# A helical minibinder against penguin adipocyte fatty acid-binding protein

The target was the adipocyte fatty acid-binding protein of Pygoscelis papua: MCDQFVGTWKFLSSENFEDYMKELGVGFATRKMAGVAKPNVTISINGDVITIKTESTFKNTEVSFRLGEEFDETTADDRKTKNVITLDNGILNQVQKWDGKETVIKRKVMDGNLVVECTMNTVTSKRVYERA

The starting design was a 66-residue minibinder: LSPRARATRELWPAIKELAALVRQLVEEGKATKQDARDVLALLLKHVDDRELRRYLREQFARILAQ

Computed backbone of the complex, before any changes:
Amino acid sequence: MCDQFVGTWKFLSSENFEDYMKELGVGFATRKMAGVAKPNVTISINGDVITIKTESTFKNTEVSFRLGEEFDETTADDRKTKNVITLDNGILNQVQKWDGKETVIKRKVMDGNLVVECTMNTVTSKRVYERA
Amino acid sequence: LSPRARATRELWPAIKELAALVRQLVEEGKATKQDARDVLALLLKHVDDRELRRYLREQFARILAQ
Repeated sequence: MCDQFVGTWKFLSSENFEDYMKELGVGFATRKMAGVAKPNVTISINGDVITIKTESTFKNTEVSFRLGEEFDETTADDRKTKNVITLDNGILNQVQKWDGKETVIKRKVMDGNLVVECTMNTVTSKRVYERA
Repeated sequence: LSPRARATRELWPAIKELAALVRQLVEEGKATKQDARDVLALLLKHVDDRELRRYLREQFARILAQ
């Protein structure tokens, strides 16, 4: 069930996000700006369509998808990607692919917080959001 | 105040800390002057407040003049 993800999540903390962005190939200035952002994440469900909206002072993104169905996303750092998101033991598992590369984004609810773990190669970032 | 100016005000301490960090990295040779120019340009795109914009320009002017 994805109901546990539904709501607005307020940024709480970040670990290793700079190194993750470097591994993705994000430029210096964009990385520094992203490092000071405190985004909100809003997750909603309408039927079988899940929407994840990320909002900050500097950049807003929004994706809508069905579990298991490939969708396109142009990321905040301007990569044009192909994505599949599945639900696996309460974890939203996103595989994002572009230019023969891959990053994995895992979202889970732990102790009332949304925990987002992003991995590129051997570099893993953890960002935590509390329910707004 | 505009919505963008108000949102930026909440981030003023973090923006000032970022400016100081970038200046330090350039002084230590861990970032380039072009990196500092790129950061300044991006910050000025998102900051409307005249005093904060002037502060940012002043903080970066010292290292860019060297």

The site on the target combined a largely nonpolar helical face (F28, A29, T30, K32, M33 and V36) with the loop residues K38, T57, F58 and K59. The binder met it with two helices and the loop joining them. All structures and effects on binding described here came from calculation, not experiment. Each variant was built on the best design so far, the incumbent, and compared with it.

## Around target V36 and M33

L18E put a carboxylate on binder helix 1, where leucine had rested against target K32 and V36. Predicted affinity was essentially unchanged, and the starting design stayed. Glutamate reached the same residues without forming a salt bridge to the lysine, so its methylene groups probably stood in for the leucine.

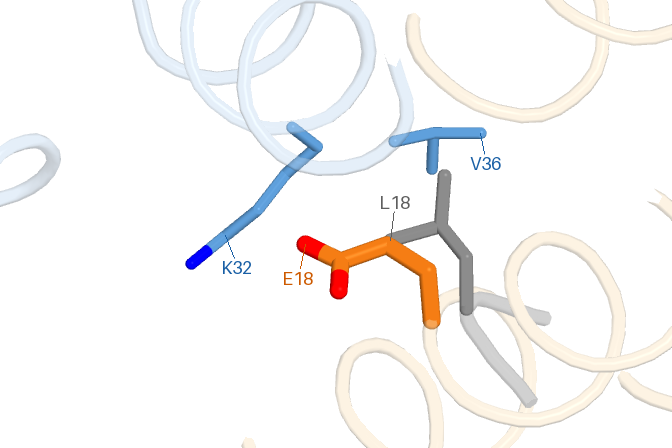
L18E beside target K32 and V36, with the old side chain gray, the new one orange and target residues blue. The close-ups each come from a single predicted structure, whose polar contacts are dashed; a bond that most other predictions lack is treated as absent in the text.

On helix 2, H46M replaced a histidine that lay against target M33 and F58. This variant was predicted to bind more tightly and became the incumbent. Methionine kept both partners, while binder A14, E17 and L25 picked up target F58, V36 and K32, respectively. In this setting, a flexible nonpolar chain may have helped helix 1 settle onto the site.

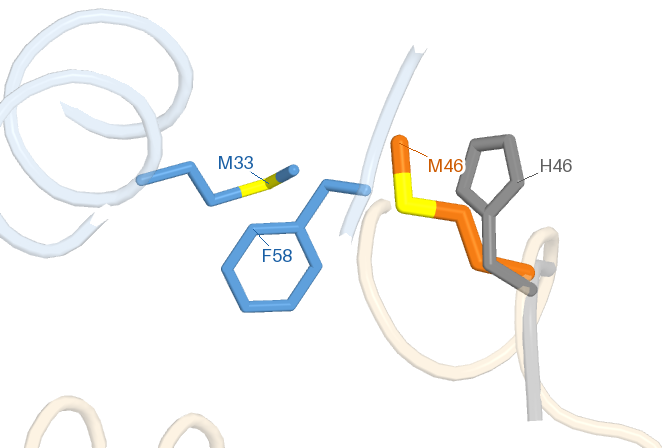
H46M with target M33 and F58, the old binder superposed on the new pose.

## The target F28 end

A31F introduced an aromatic ring into the binder's connecting loop, where alanine had touched target F28. It ranked far worse. The complex could not be modelled reliably, so the new ring's contacts were unknown. Possibly the space beside F28 admitted little more than a methyl group.

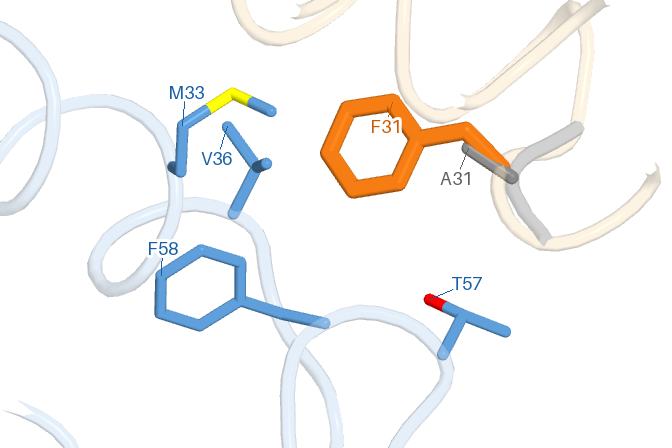
A31F with target M33, V36, T57 and F58, the old binder overlaid on the new pose.

Nearby, L25W enlarged a helix 1 leucine that spanned target F28 and K32. Predicted affinity was lower. Tryptophan held both contacts, but binder L11 and A14 came off target F58, and binder E17 left target V36. The indole seemed to displace the helix, at a cost that new hydrogen bonds from binder R4 to the target's S56 and T57 backbone did not repay.

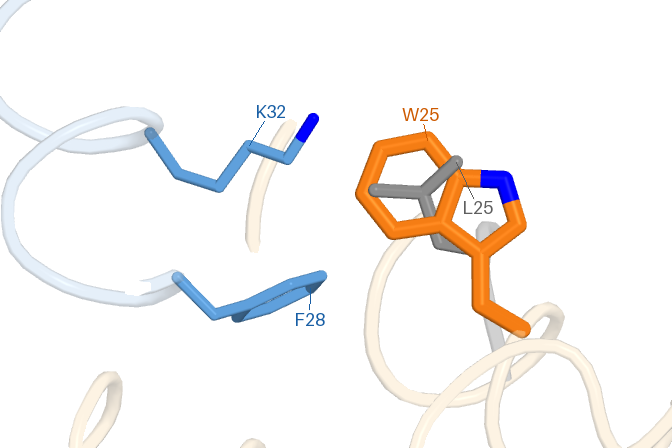
L25W against target F28 and K32.

## Between the target's F58 loop and helical face

Earlier in helix 1, L11W changed the leucine lying on target T57 and F58. The result was a poorer predicted binder. Tryptophan sat on target S56 and T57 instead, and the binder's N-terminal region made new contacts while its A14, L25 and M46 lost target F58, F28 and M33, respectively. Such scattered changes suggested that the whole binder had shifted to accommodate the ring.

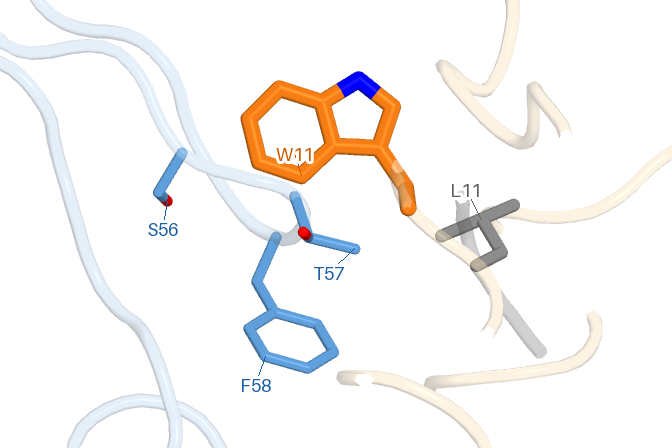
L11W alongside target S56, T57 and F58.

V39Y placed tyrosine on helix 2, where valine had nestled against target F28 and A29. The variant ranked far worse, and no trustworthy binding geometry emerged. With no contacts to interpret, crowding between the closely apposed helices was only a plausible guess.

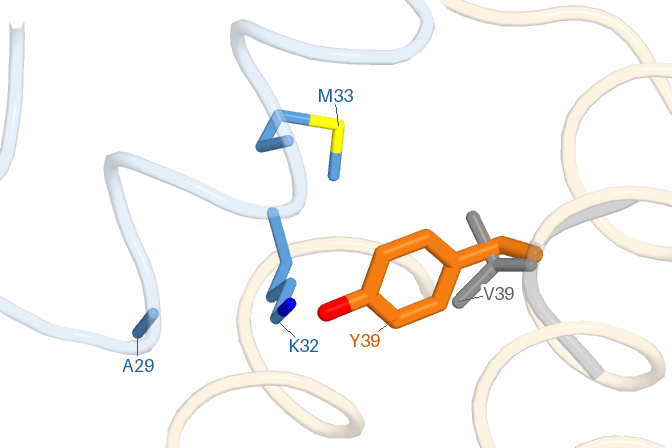
V39Y with target A29, K32 and M33, the old binder aligned to the new pose.

L18I exchanged leucine for its isomer at a position that, in the incumbent, touched target K32 and M33. This substitution was expected to reduce affinity. Isoleucine gave up K32 and met target M33, V36 and F58, while binder L43 lost F58. Since glutamate had been tolerated here, the likelier problem was shape: branching at the beta carbon may have redirected the side chain.

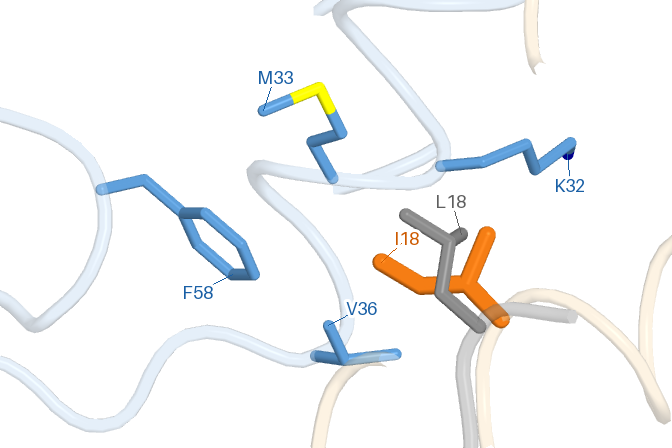
L18I among target K32, M33, V36 and F58.

I15L/L18E/L42I altered both helices. Binder I15 had only grazed target F58, L18 had contacted target K32 and M33, and L42 had covered target A29 and M33. Predicted affinity was much lower. L15 now touched target V36, E18 added V36 to its predecessor's partners, and I42 added target F58, but binder L11 and A14 lost that ring. Helix 1 may have been reseated, though no single substitution could be blamed.

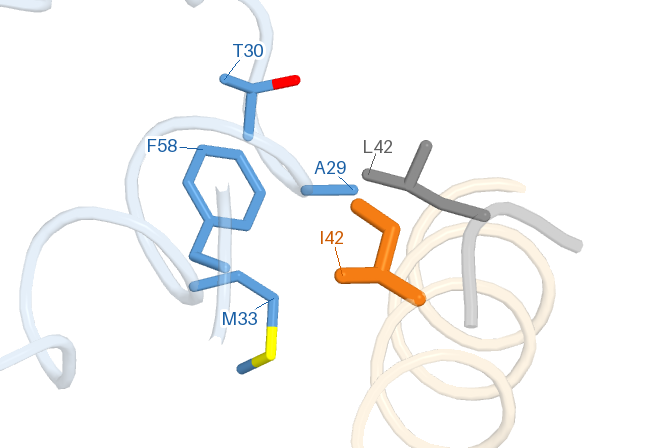
L42I, part of the triple substitution, with target A29, T30, M33 and F58.

A14M lengthened a helix 1 alanine that abutted target F58. The variant was predicted to bind more weakly. Methionine spread across target V36, T57 and F58, but binder L11 and L43 both lost F58. The longer chain apparently gained its contacts at its neighbours' expense.

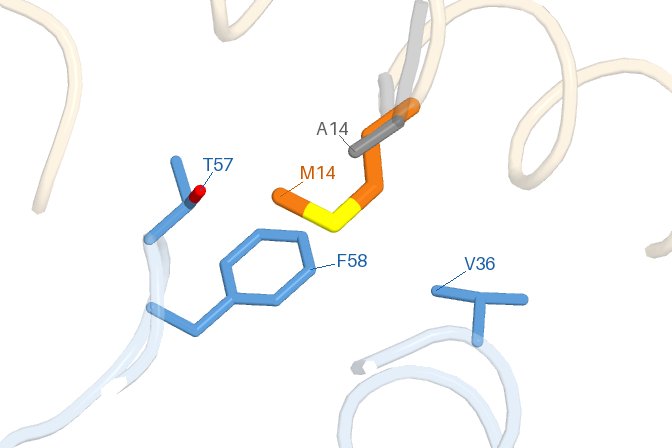
A14M next to target V36, T57 and F58.

## The two ends of binder helix 2

D35E added a methylene to an aspartate bordering target F28. Predicted affinity was higher, and E35 joined M46 in the incumbent. Glutamate still touched only F28, and binder A14 gained target T57. The extra carbon may have covered the ring better while holding the charge farther out, although the contacts alone did not settle this.

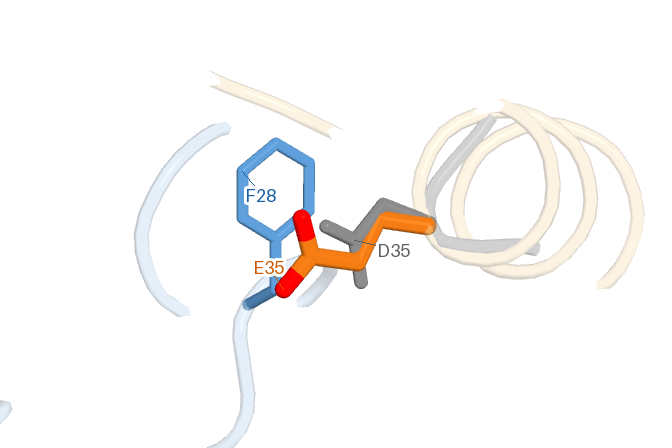
D35E beside target F28.

At the other end, M46H restored histidine in place of the methionine on target M33 and F58. It ranked worse, so M46 was retained. Histidine touched the same pair, but binder L11 lost target T57 and A14 lost target F58. As in the forward substitution, methionine appeared to support the seating of this version of helix 1.

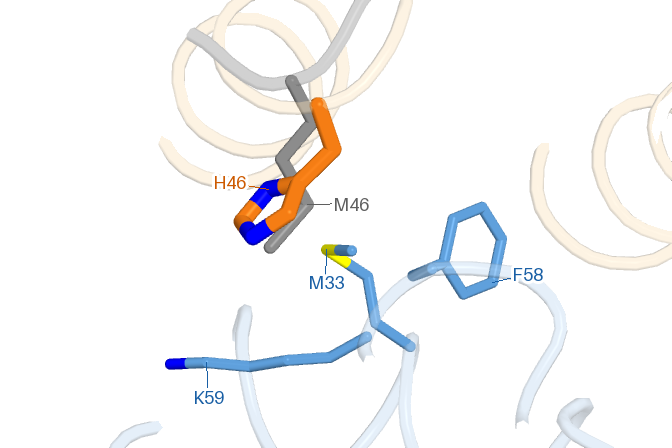
M46H with target M33, F58 and K59.

## Binder position 11 and target T57

L11W was made again, now alongside E35, replacing the leucine on target T57 and F58. It was predicted to bind far more weakly. Tryptophan kept both partners and hydrogen-bonded to the T57 backbone, yet the salt bridge from binder E17 to target K38 disappeared, and binder A14 and L25 again lost target F58 and F28. A reasonable local fit seemed to disturb the wider interface.

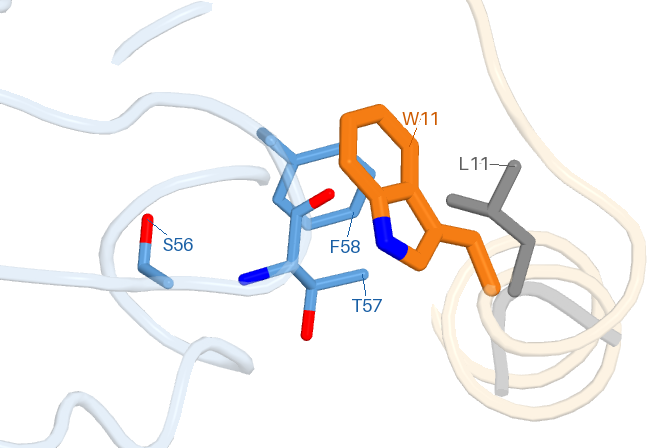
L11W near target S56, T57 and F58.

L11Q offered a slimmer, polar replacement for the same leucine on target T57 and F58. This was a much poorer predicted binder. Glutamine hydrogen-bonded to the T57 backbone but let go of F58. On helix 2, L42 lost target A29, and L43 lost target M33 and F58. With these neighbours, the hydrogen bond may have required a pose that loosened helix 2.

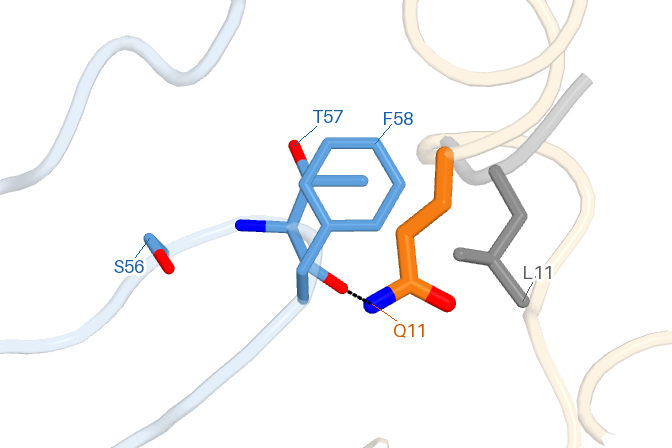
L11Q facing target S56, T57 and F58.

## The centre, around target M33 and F58

L42V shortened the helix 2 leucine that bridged target A29 and M33. The substitution was expected to reduce affinity. Valine retained only M33, presumably because it lacked the reach to cover both.

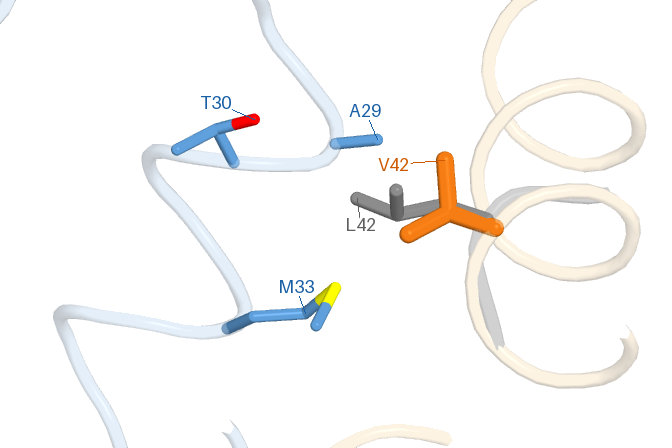
L42V with target A29, T30 and M33.

L11Q/I15V/M46H changed three binder residues around target F58. All had touched that ring, with L11 also on target T57 and M46 on target M33. The combination ranked better, and all three substitutions were carried forward. Q11 hydrogen-bonded to the T57 backbone while keeping F58, V15 stayed on the ring, and H46 contacted target M33, F58 and K59 and hydrogen-bonded to the F58 backbone. Binder V47 also reached F58.

L11Q and M46H had each lowered predicted affinity on this same incumbent. Perhaps the smaller V15 let both polar groups approach the loop's backbone, or perhaps they positioned each other. I15V was never tested alone, so the credit belonged to the set.

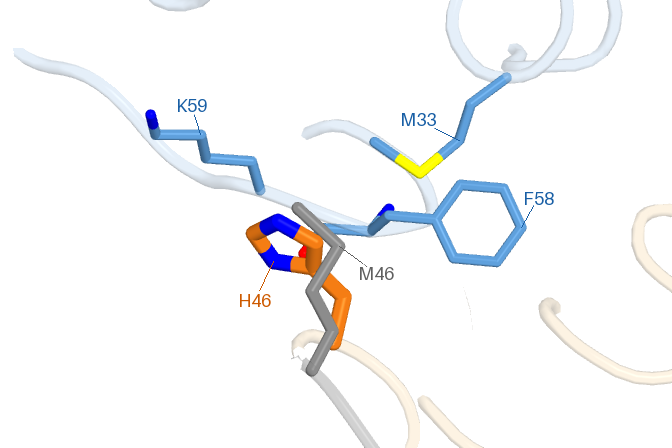
M46H, within the triple substitution, beside target M33, F58 and K59.

L43V trimmed a helix 2 leucine in contact with target M33 and F58. Predicted affinity was slightly higher, and the variant became the incumbent. Valine preserved both contacts, and binder L25 regained target K32, which it had lost in the preceding variant. A small easing of the fit could account for the modest difference.

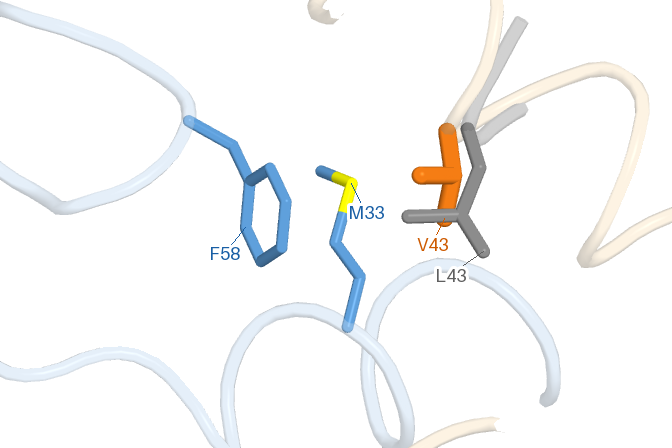
L43V against target M33 and F58.

## The interface as a whole

The best design carried L11Q/I15V/D35E/L43V, with position 46 back at histidine. It ranked far better than the start, and its interface was modelled with confidence.

Its sequence was: LSPRARATREQWPAVKELAALVRQLVEEGKATKQEARDVLALVLKHVDDRELRRYLREQFARILAQ

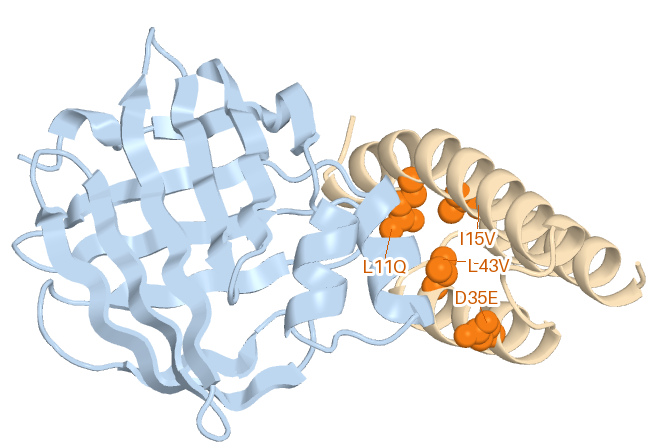
The final complex, with the target pale blue, the binder pale orange and side chains that differ from the start as orange spheres.

The predictions favored compact nonpolar coverage of target F28, M33 and F58. On the binder, that meant small residues at A14 and A31, valines at 15, 39 and 43, and leucines at 18, 25 and 42 to reach across the target's helical face, although position 18 also accepted glutamate in the starting design. At the edges, they favored glutamate over aspartate at 35, and binder E17 paired with target K38.

At the target's T57–F58 loop, the predictions favored backbone hydrogen bonds from binder Q11 and H46, but only when these came together with V15. Otherwise, leucine at 11 and methionine at 46 ranked better. They argued against aromatic bulk at binder positions 11, 25, 31 and 39, a long chain at 14, and beta-branched residues at 18 and 42.